# A nanobody against a DUF2513 protein

The starting design was a nanobody that sat across helices, strands and loops of its target, a DUF2513 domain-containing protein from Gammaproteobacteria.

Target sequence: MYDIHIEEFYRDCAVVLLQLYQSFPVKSSVFVEDVAGPDNPDEFGLHSPRFQACFGAMLWLESEGYMSFESTLRQEAIEQATLSALGLRLLNHLSDELAEEDNKLPNVEILRIALKNGTSTHLARLMIHLFSEYKNK

Starting nanobody: EVQLVESGGGVVQPGGSLRLSCAASGFTIGDSGISWVRQAPGKGPEWVSRIRAKNNTKYYADSVKGRFTISRDNSKNTLYLQMNSLRPEDTALYYCARWDQYFGDLASSSQGTLVTVSS

Structure prediction before any mutation:
Amino acid sequence: MYDIHIEEFYRDCAVVLLQLYQSFPVKSSVFVEDVAGPDNPDEFGLHSPRFQACFGAMLWLESEGYMSFESTLRQEAIEQATLSALGLRLLNHLSDELAEEDNKLPNVEILRIALKNGTSTHLARLMIHLFSEYKNK
Amino acid sequence: EVQLVESGGGVVQPGGSLRLSCAASGFTIGDSGISWVRQAPGKGPEWVSRIRAKNNTKYYADSVKGRFTISRDNSKNTLYLQMNSLRPEDTALYYCARWDQYFGDLASSSQGTLVTVSS
């Protein structure tokens, strides 16, 4: 079991990568609200920790080389974003280690299934494995 | 079952105004963040404006700030984009879009309504 904020981080990474995959190769904007859900700001109007962590996950994905973007809309979105070659390989590869039975699926399909039907712990384990196997030099 | 249907496009002269509508069915418009996106001929999609779920916070691309106003009428389940002081570079296909955060997929987008600003 991982800490809740760590499982949320991996889930956010998966959702962002899937949105960029669906748009690929067309650059697109990814809004934090579309990943983390509606924000419930505190009485001072500050973004919740959940919202801030999701934006941080987007910055982390770029910093680790899985995607790029040209700008941010404050702390609400990344703009003109697309997968890098590394991010695309991560999602398109047919991994024998993750295949169940004789069915070899690209990692993107395994992630879609895990998001729909799996636990947050299962998704976190998948993302940990994928980031370990597909990393910058 | 889930649909977004836009209307209100047309041909206007520079400096003119148009109001676009995006009517939603199959979900409550106030519960999702929804964006206006435009695509000019020969160019990629450009995000224009967004209204956040619940608290009505509004965002605009720099190219439209002060000229465009997004709004939402929850009783009609409809999103609006008021476009004033239109310029030829605003010529584009305009559509509204919503993502499904649960599955990481595009939940719905409209077909688009053409706005032509000609001098």

All structures and outcomes were computed, with each mutation's effect inferred from a modelled interface rather than measured. Numbering is sequential along each chain, not an antibody scheme, and residues are the nanobody's unless marked as the target's.

At the outset, Trp47 and Arg50 lay against target Phe31. Arg50 formed salt bridges with target Glu33 and Asp34, as did Arg52 with target Glu76. In the CDR3 loop, Trp99 rested on target Gln19, Gln22 and Asp34, and Phe103 on target Lys116.

## 1. Position 102

The first design put valine in place of Tyr102, and computed binding hardly moved. Tyrosine had only grazed target Arg11, Leu115 and Lys116, and valine grazed just the lysine, so the ring probably contributed little. The starting design remained the parent, the one on which further mutations were made.

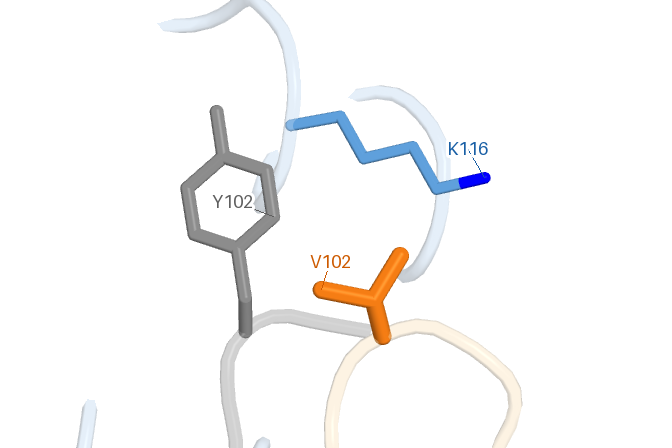
Valine (orange) in place of Tyr102 (gray) near target Lys116 (blue), with the old binder laid onto the new pose. Each close-up shows one of several predicted models, with close polar atoms joined by dashes; a bond that most other predictions lack is treated as absent in the text.

## 2. Position 104

With leucine in place of Gly104, predicted binding was stronger. Glycine had skimmed target Gln19 and Gln22, whereas leucine settled against target Leu18, Leu115 and Lys116, plausibly covering a greasy patch on the helices. Nearby, Asp105 gained a hydrogen bond to target Gln22, and Phe103 eased away from target Lys116. This design became the parent.

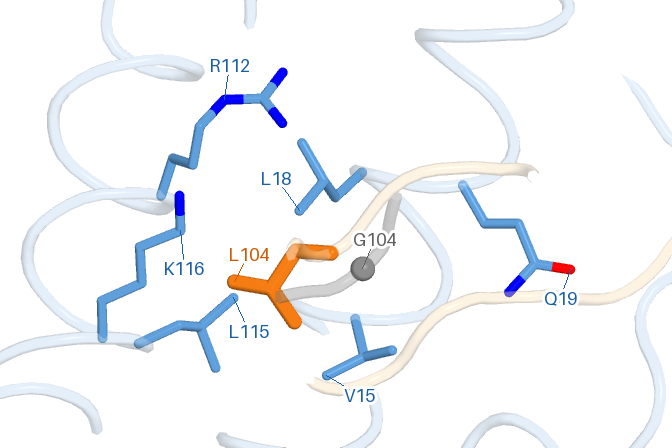
Leucine in place of Gly104, with target Leu18, Arg112, Leu115 and Lys116.

## 3. Positions 50, 52 and 105

Next came tryptophan in place of Arg50, lysine in place of Arg52 and glutamate in place of Asp105. The result was a far poorer predicted binder, and the parent stayed. The arginines had paired with target Glu33, Asp34 and Glu76, and Asp105 with target Gln22. Disrupting that polar network may have been costly, but the design could not be placed reliably, and no single mutation could be blamed.

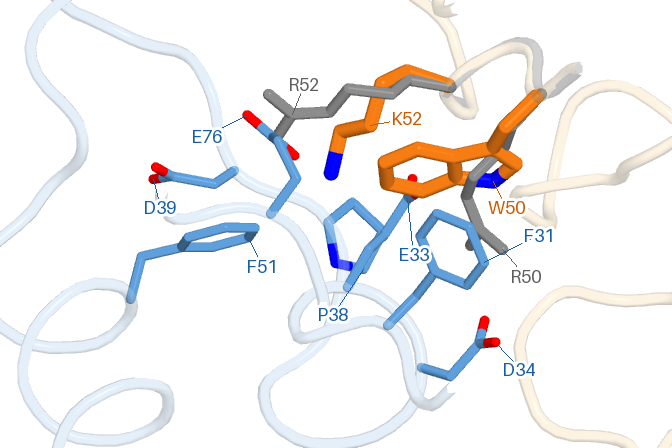
Tryptophan in place of Arg50 and lysine in place of Arg52, laid onto the parent's pose near target Phe31, Glu33, Asp34 and Glu76.

## 4. Position 103

Glutamate in place of Phe103 was expected to enhance affinity. Where the ring had only brushed target Lys116, the carboxylate formed a salt bridge. Matching that charge apparently outweighed the loss of Asp105's hydrogen bond to target Gln22, and the mutation was carried forward.

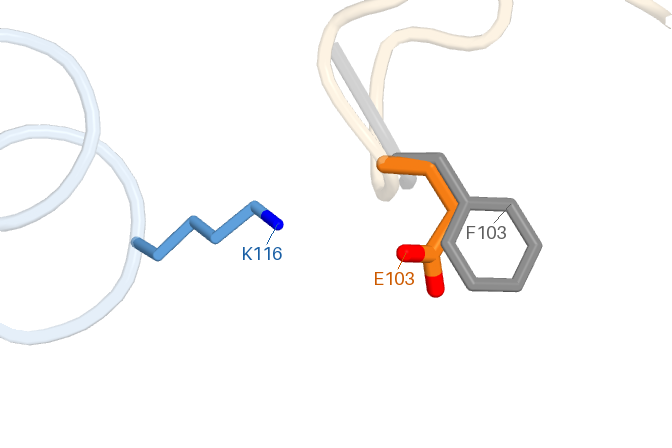
Glutamate in place of Phe103, beside target Lys116.

## 5. Position 52

Phenylalanine in place of Arg52 left predicted binding about level. Arginine's salt bridge to target Glu76 and hydrogen bond to the backbone of target Asp39 disappeared, while the ring lay against target Phe31, Glu33 and Glu76. Packing seemed a fair trade for polar bonds. The parent was unchanged.

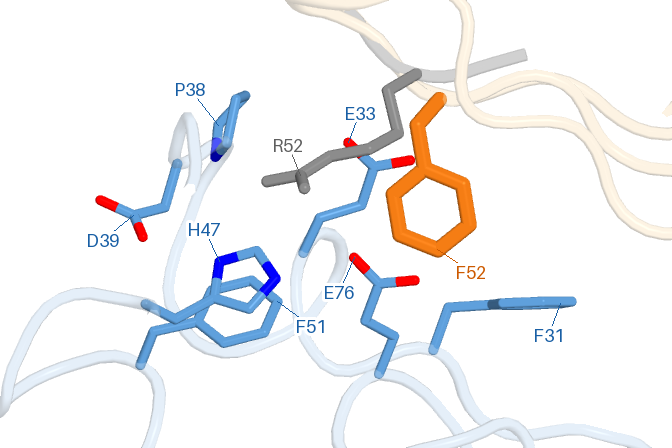
Phenylalanine in place of Arg52, with target Phe31, Glu33, Asp39 and Glu76.

## 6. Position 55

Threonine in place of Asn55 was expected neither to help nor to hurt. A glancing contact with target Pro41 became one with target Asn40, suggesting that neither small polar side chain had much hold on this loop. The mutation was not kept.

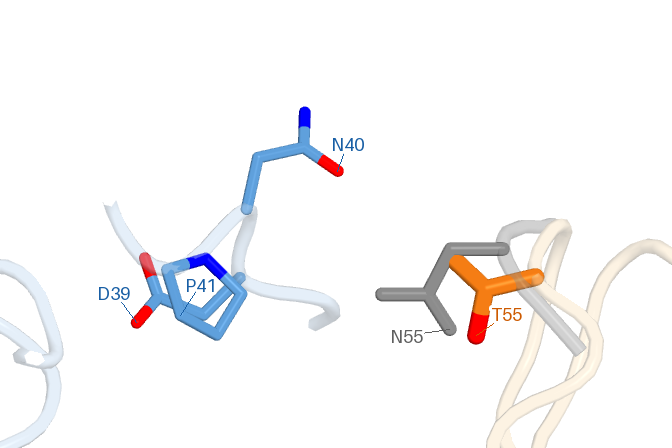
Threonine in place of Asn55, near target Asp39, Asn40 and Pro41.

## 7. Position 50

With lysine in place of Arg50, computed binding went down sharply, and the parent stood. No trustworthy pose emerged, so the explanation rests on the old contacts. Arginine's flat, branched tip can hydrogen-bond in several directions, and its side chain had joined target Glu33 and Asp34 while lying on target Phe31. Positive charge alone was apparently not enough.

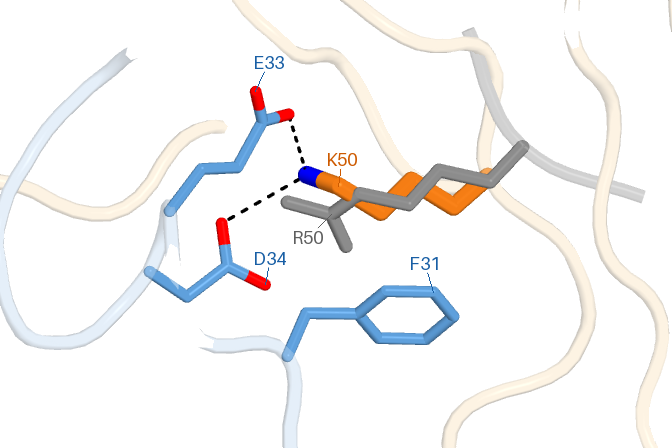
Lysine in place of Arg50, with target Phe31, Glu33 and Asp34.

## 8. Positions 52, 101 and 106

This design combined phenylalanine in place of Arg52, phenylalanine in place of Gln101 and tyrosine in place of Leu106. It was a better predicted binder and became the parent.

Gln101 and Leu106 had scarcely reached the target. Now Phe101 pressed against target Asp34 and Val35, and Tyr106, bringing a hydroxyl, hydrogen-bonded to that aspartate. Phe52 again traded polar bonds for packing. Since that swap alone had been neutral, the gain probably involved the other new rings, though neither was tested separately.

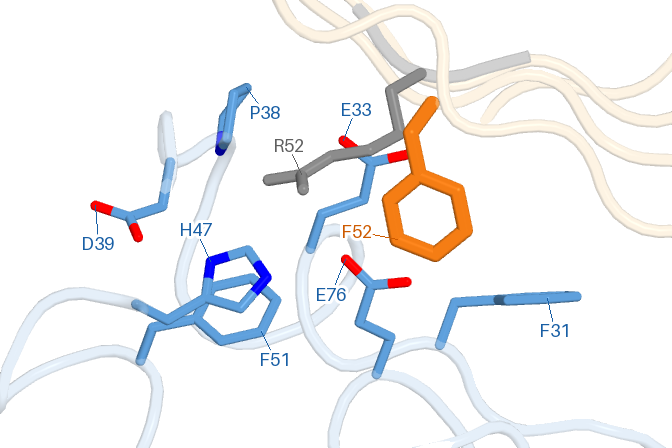
Phenylalanine in place of Arg52, among target Phe31, Glu33, Phe51 and Glu76.

## 9. Positions 50, 54 and 104

Tyrosine in place of Arg50, leucine in place of Lys54 and tyrosine in place of Leu104 together weakened predicted binding, and none was kept. The salt bridges to target Glu33 and Asp34 became hydrogen bonds. Leu54 lacked lysine's contact with target Pro38, and Tyr104 reached target Val15 but gave up target Leu18 and a backbone hydrogen bond to target Gln22. Any of these losses could have mattered.

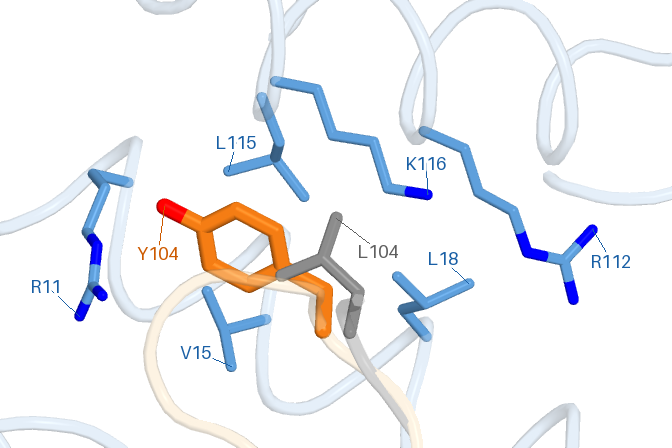
Tyrosine in place of Leu104, with target Val15, Leu18, Leu115 and Lys116.

## 10. Position 54

Asparagine in place of Lys54 was expected to reduce affinity, so the parent stayed. Lysine had lain along target Pro38 and Asn40, which the shorter asparagine hardly reached. Tyr106 also lost its hydrogen bond to target Asp34, so the cost may not have been purely local.

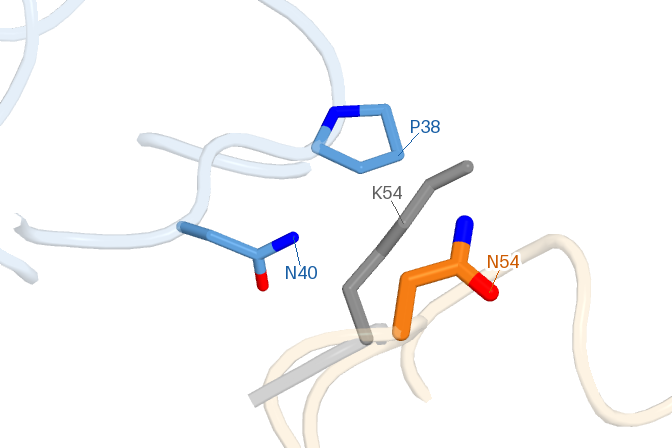
Asparagine in place of Lys54, beside target Pro38 and Asn40.

## 11. Positions 54 and 105

Asparagine in place of Lys54 returned, now with asparagine in place of Asp105. Computed binding was about that of the parent, which was retained. Position 54 again lost its packing, and position 105 still only skimmed target Gln22. Tyr106 kept its hydrogen bond this time, but the contacts did not show how Asn105 might compensate.

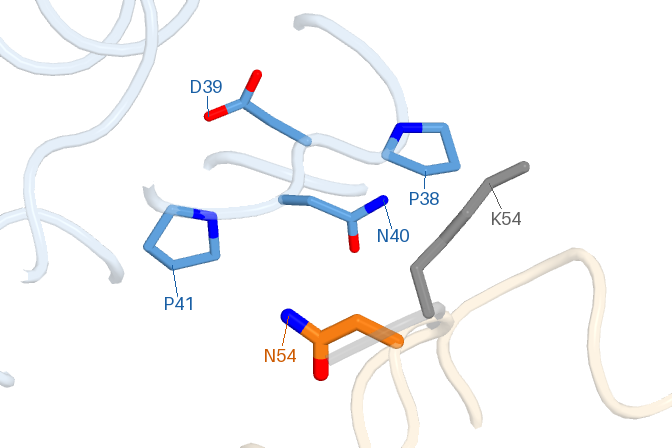
Asparagine in place of Lys54, along the target loop from Pro38 to Pro41.

## 12. Positions 55 and 102

With threonine in place of Asn55 and aspartate in place of Tyr102, computed binding went up, giving a new parent. The contacts explained little. Thr55 stayed on target Pro41 but lost a backbone hydrogen bond to target Asn40, while Tyr106 gained packing against target Asp34. Asp102, like tyrosine, merely grazed target Lys116, although their opposite charges may have attracted at a distance.

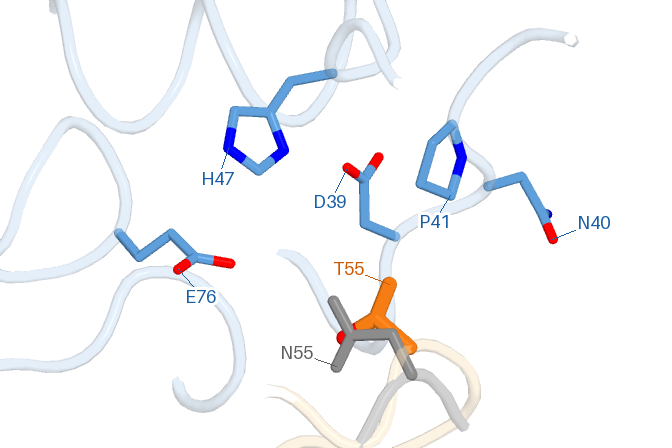
Threonine in place of Asn55, with target Asp39, Asn40 and Pro41.

## 13. Positions 101, 102 and 104

Glutamine in place of Phe101, tyrosine in place of Asp102 and glycine in place of Leu104 restored three starting residues. Predicted binding was much weaker, and the design was dropped. Gln101 hydrogen-bonded to target Arg11 but lost the ring's packing, Gly104 left the patch around target Leu18 and Leu115, and Tyr106 let go of target Asp34. Lost packing was a likely cause, though the mutations' shares could not be separated.

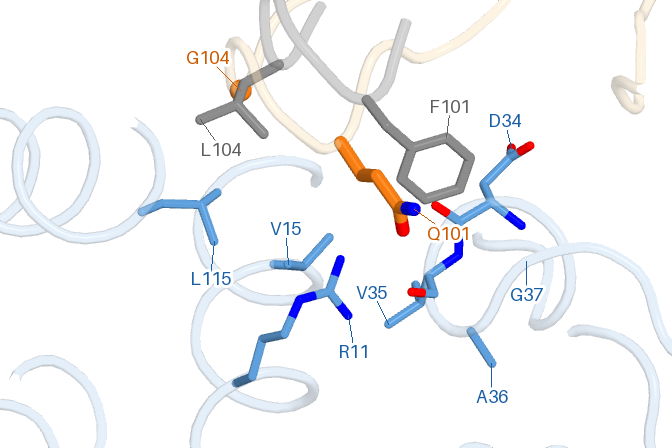
Glutamine in place of Phe101 and glycine in place of Leu104, with target Arg11, Asp34, Val35 and Leu115.

## 14. Position 50

On its own, tyrosine in place of Arg50 was expected to hurt, and it was not adopted. The ring still lay on target Phe31 and hydrogen-bonded to target Asp34, but could not form arginine's salt bridges. Trp99 and Tyr106 also lost their hydrogen bonds to that aspartate, suggesting that arginine helped organize its surroundings.

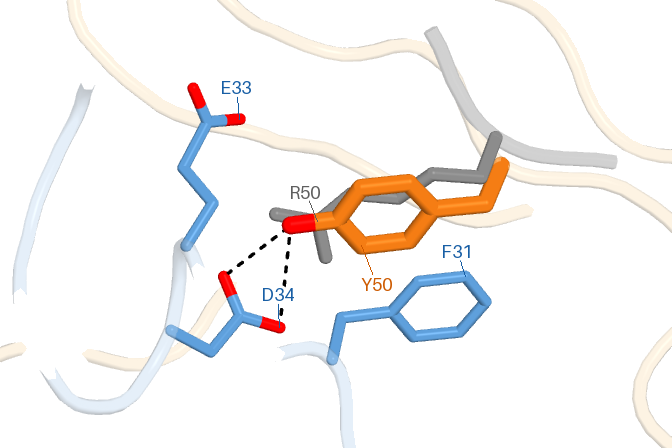
Tyrosine in place of Arg50, with target Phe31, Glu33 and Asp34.

## 15. Positions 52 and 105

Histidine in place of Phe52 and lysine in place of Asp105 made a far poorer predicted binder, leaving the parent in place. The smaller, more polar ring kept its packing against target Glu33 but not target Phe31 or Glu76. Lys105, like aspartate, only brushed target Gln22, yet reversed a charge in a loop facing target Arg112 and Lys116. Either change may have contributed.

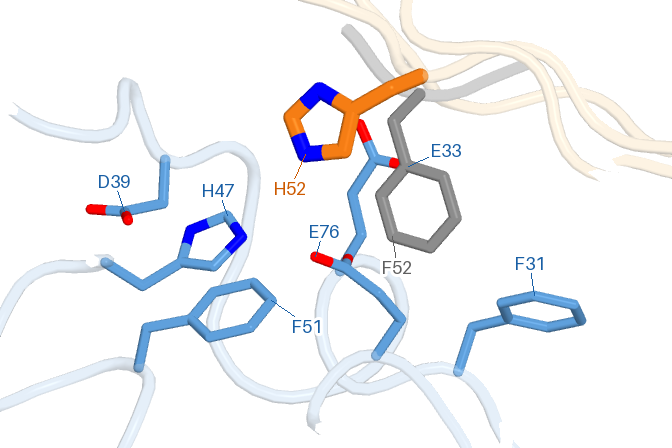
Histidine in place of Phe52, with target Phe31, Glu33 and Glu76.

## The resulting design and what the target wants

Design 12 was the best overall, a far better predicted binder than the start, with a confidently modelled interface. It carried Phe52, Thr55, Phe101, Asp102, Glu103, Leu104 and Tyr106.

Final nanobody: EVQLVESGGGVVQPGGSLRLSCAASGFTIGDSGISWVRQAPGKGPEWVSRIFAKTNTKYYADSVKGRFTISRDNSKNTLYLQMNSLRPEDTALYYCARWDFDELDYASSSQGTLVTVSS

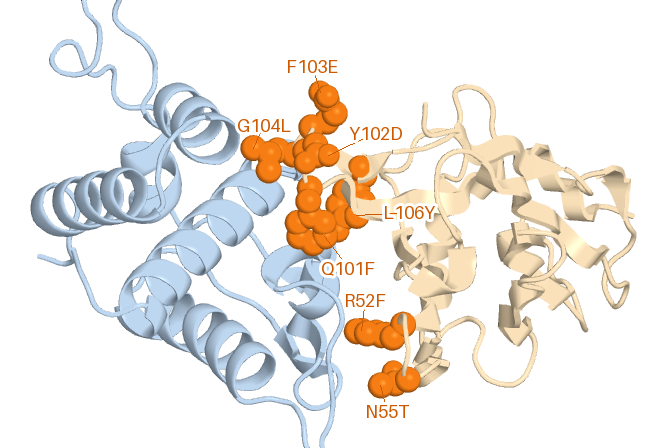
The final complex, with the target pale blue, the nanobody pale orange and the mutated side chains as orange spheres.

The predictions favored arginine at position 50, pairing with target Glu33 and Asp34, amid aromatic residues: Trp47 and Tyr59 on the target's strands, and Trp99, Phe101 and Tyr106 around target Asp34. They favored leucine at 104 against target Leu18 and Leu115, and glutamate at 103 near target Lys116, although that salt bridge was not among the final contacts. Position 52 accepted arginine or phenylalanine.

They disfavored replacing Arg50, even with lysine, stripping the hydrophobic side chains from 101 and 104 while restoring Tyr102, and combining His52 with Lys105. Asparagine at 54 was expected to hurt alone but was tolerated alongside Asn105.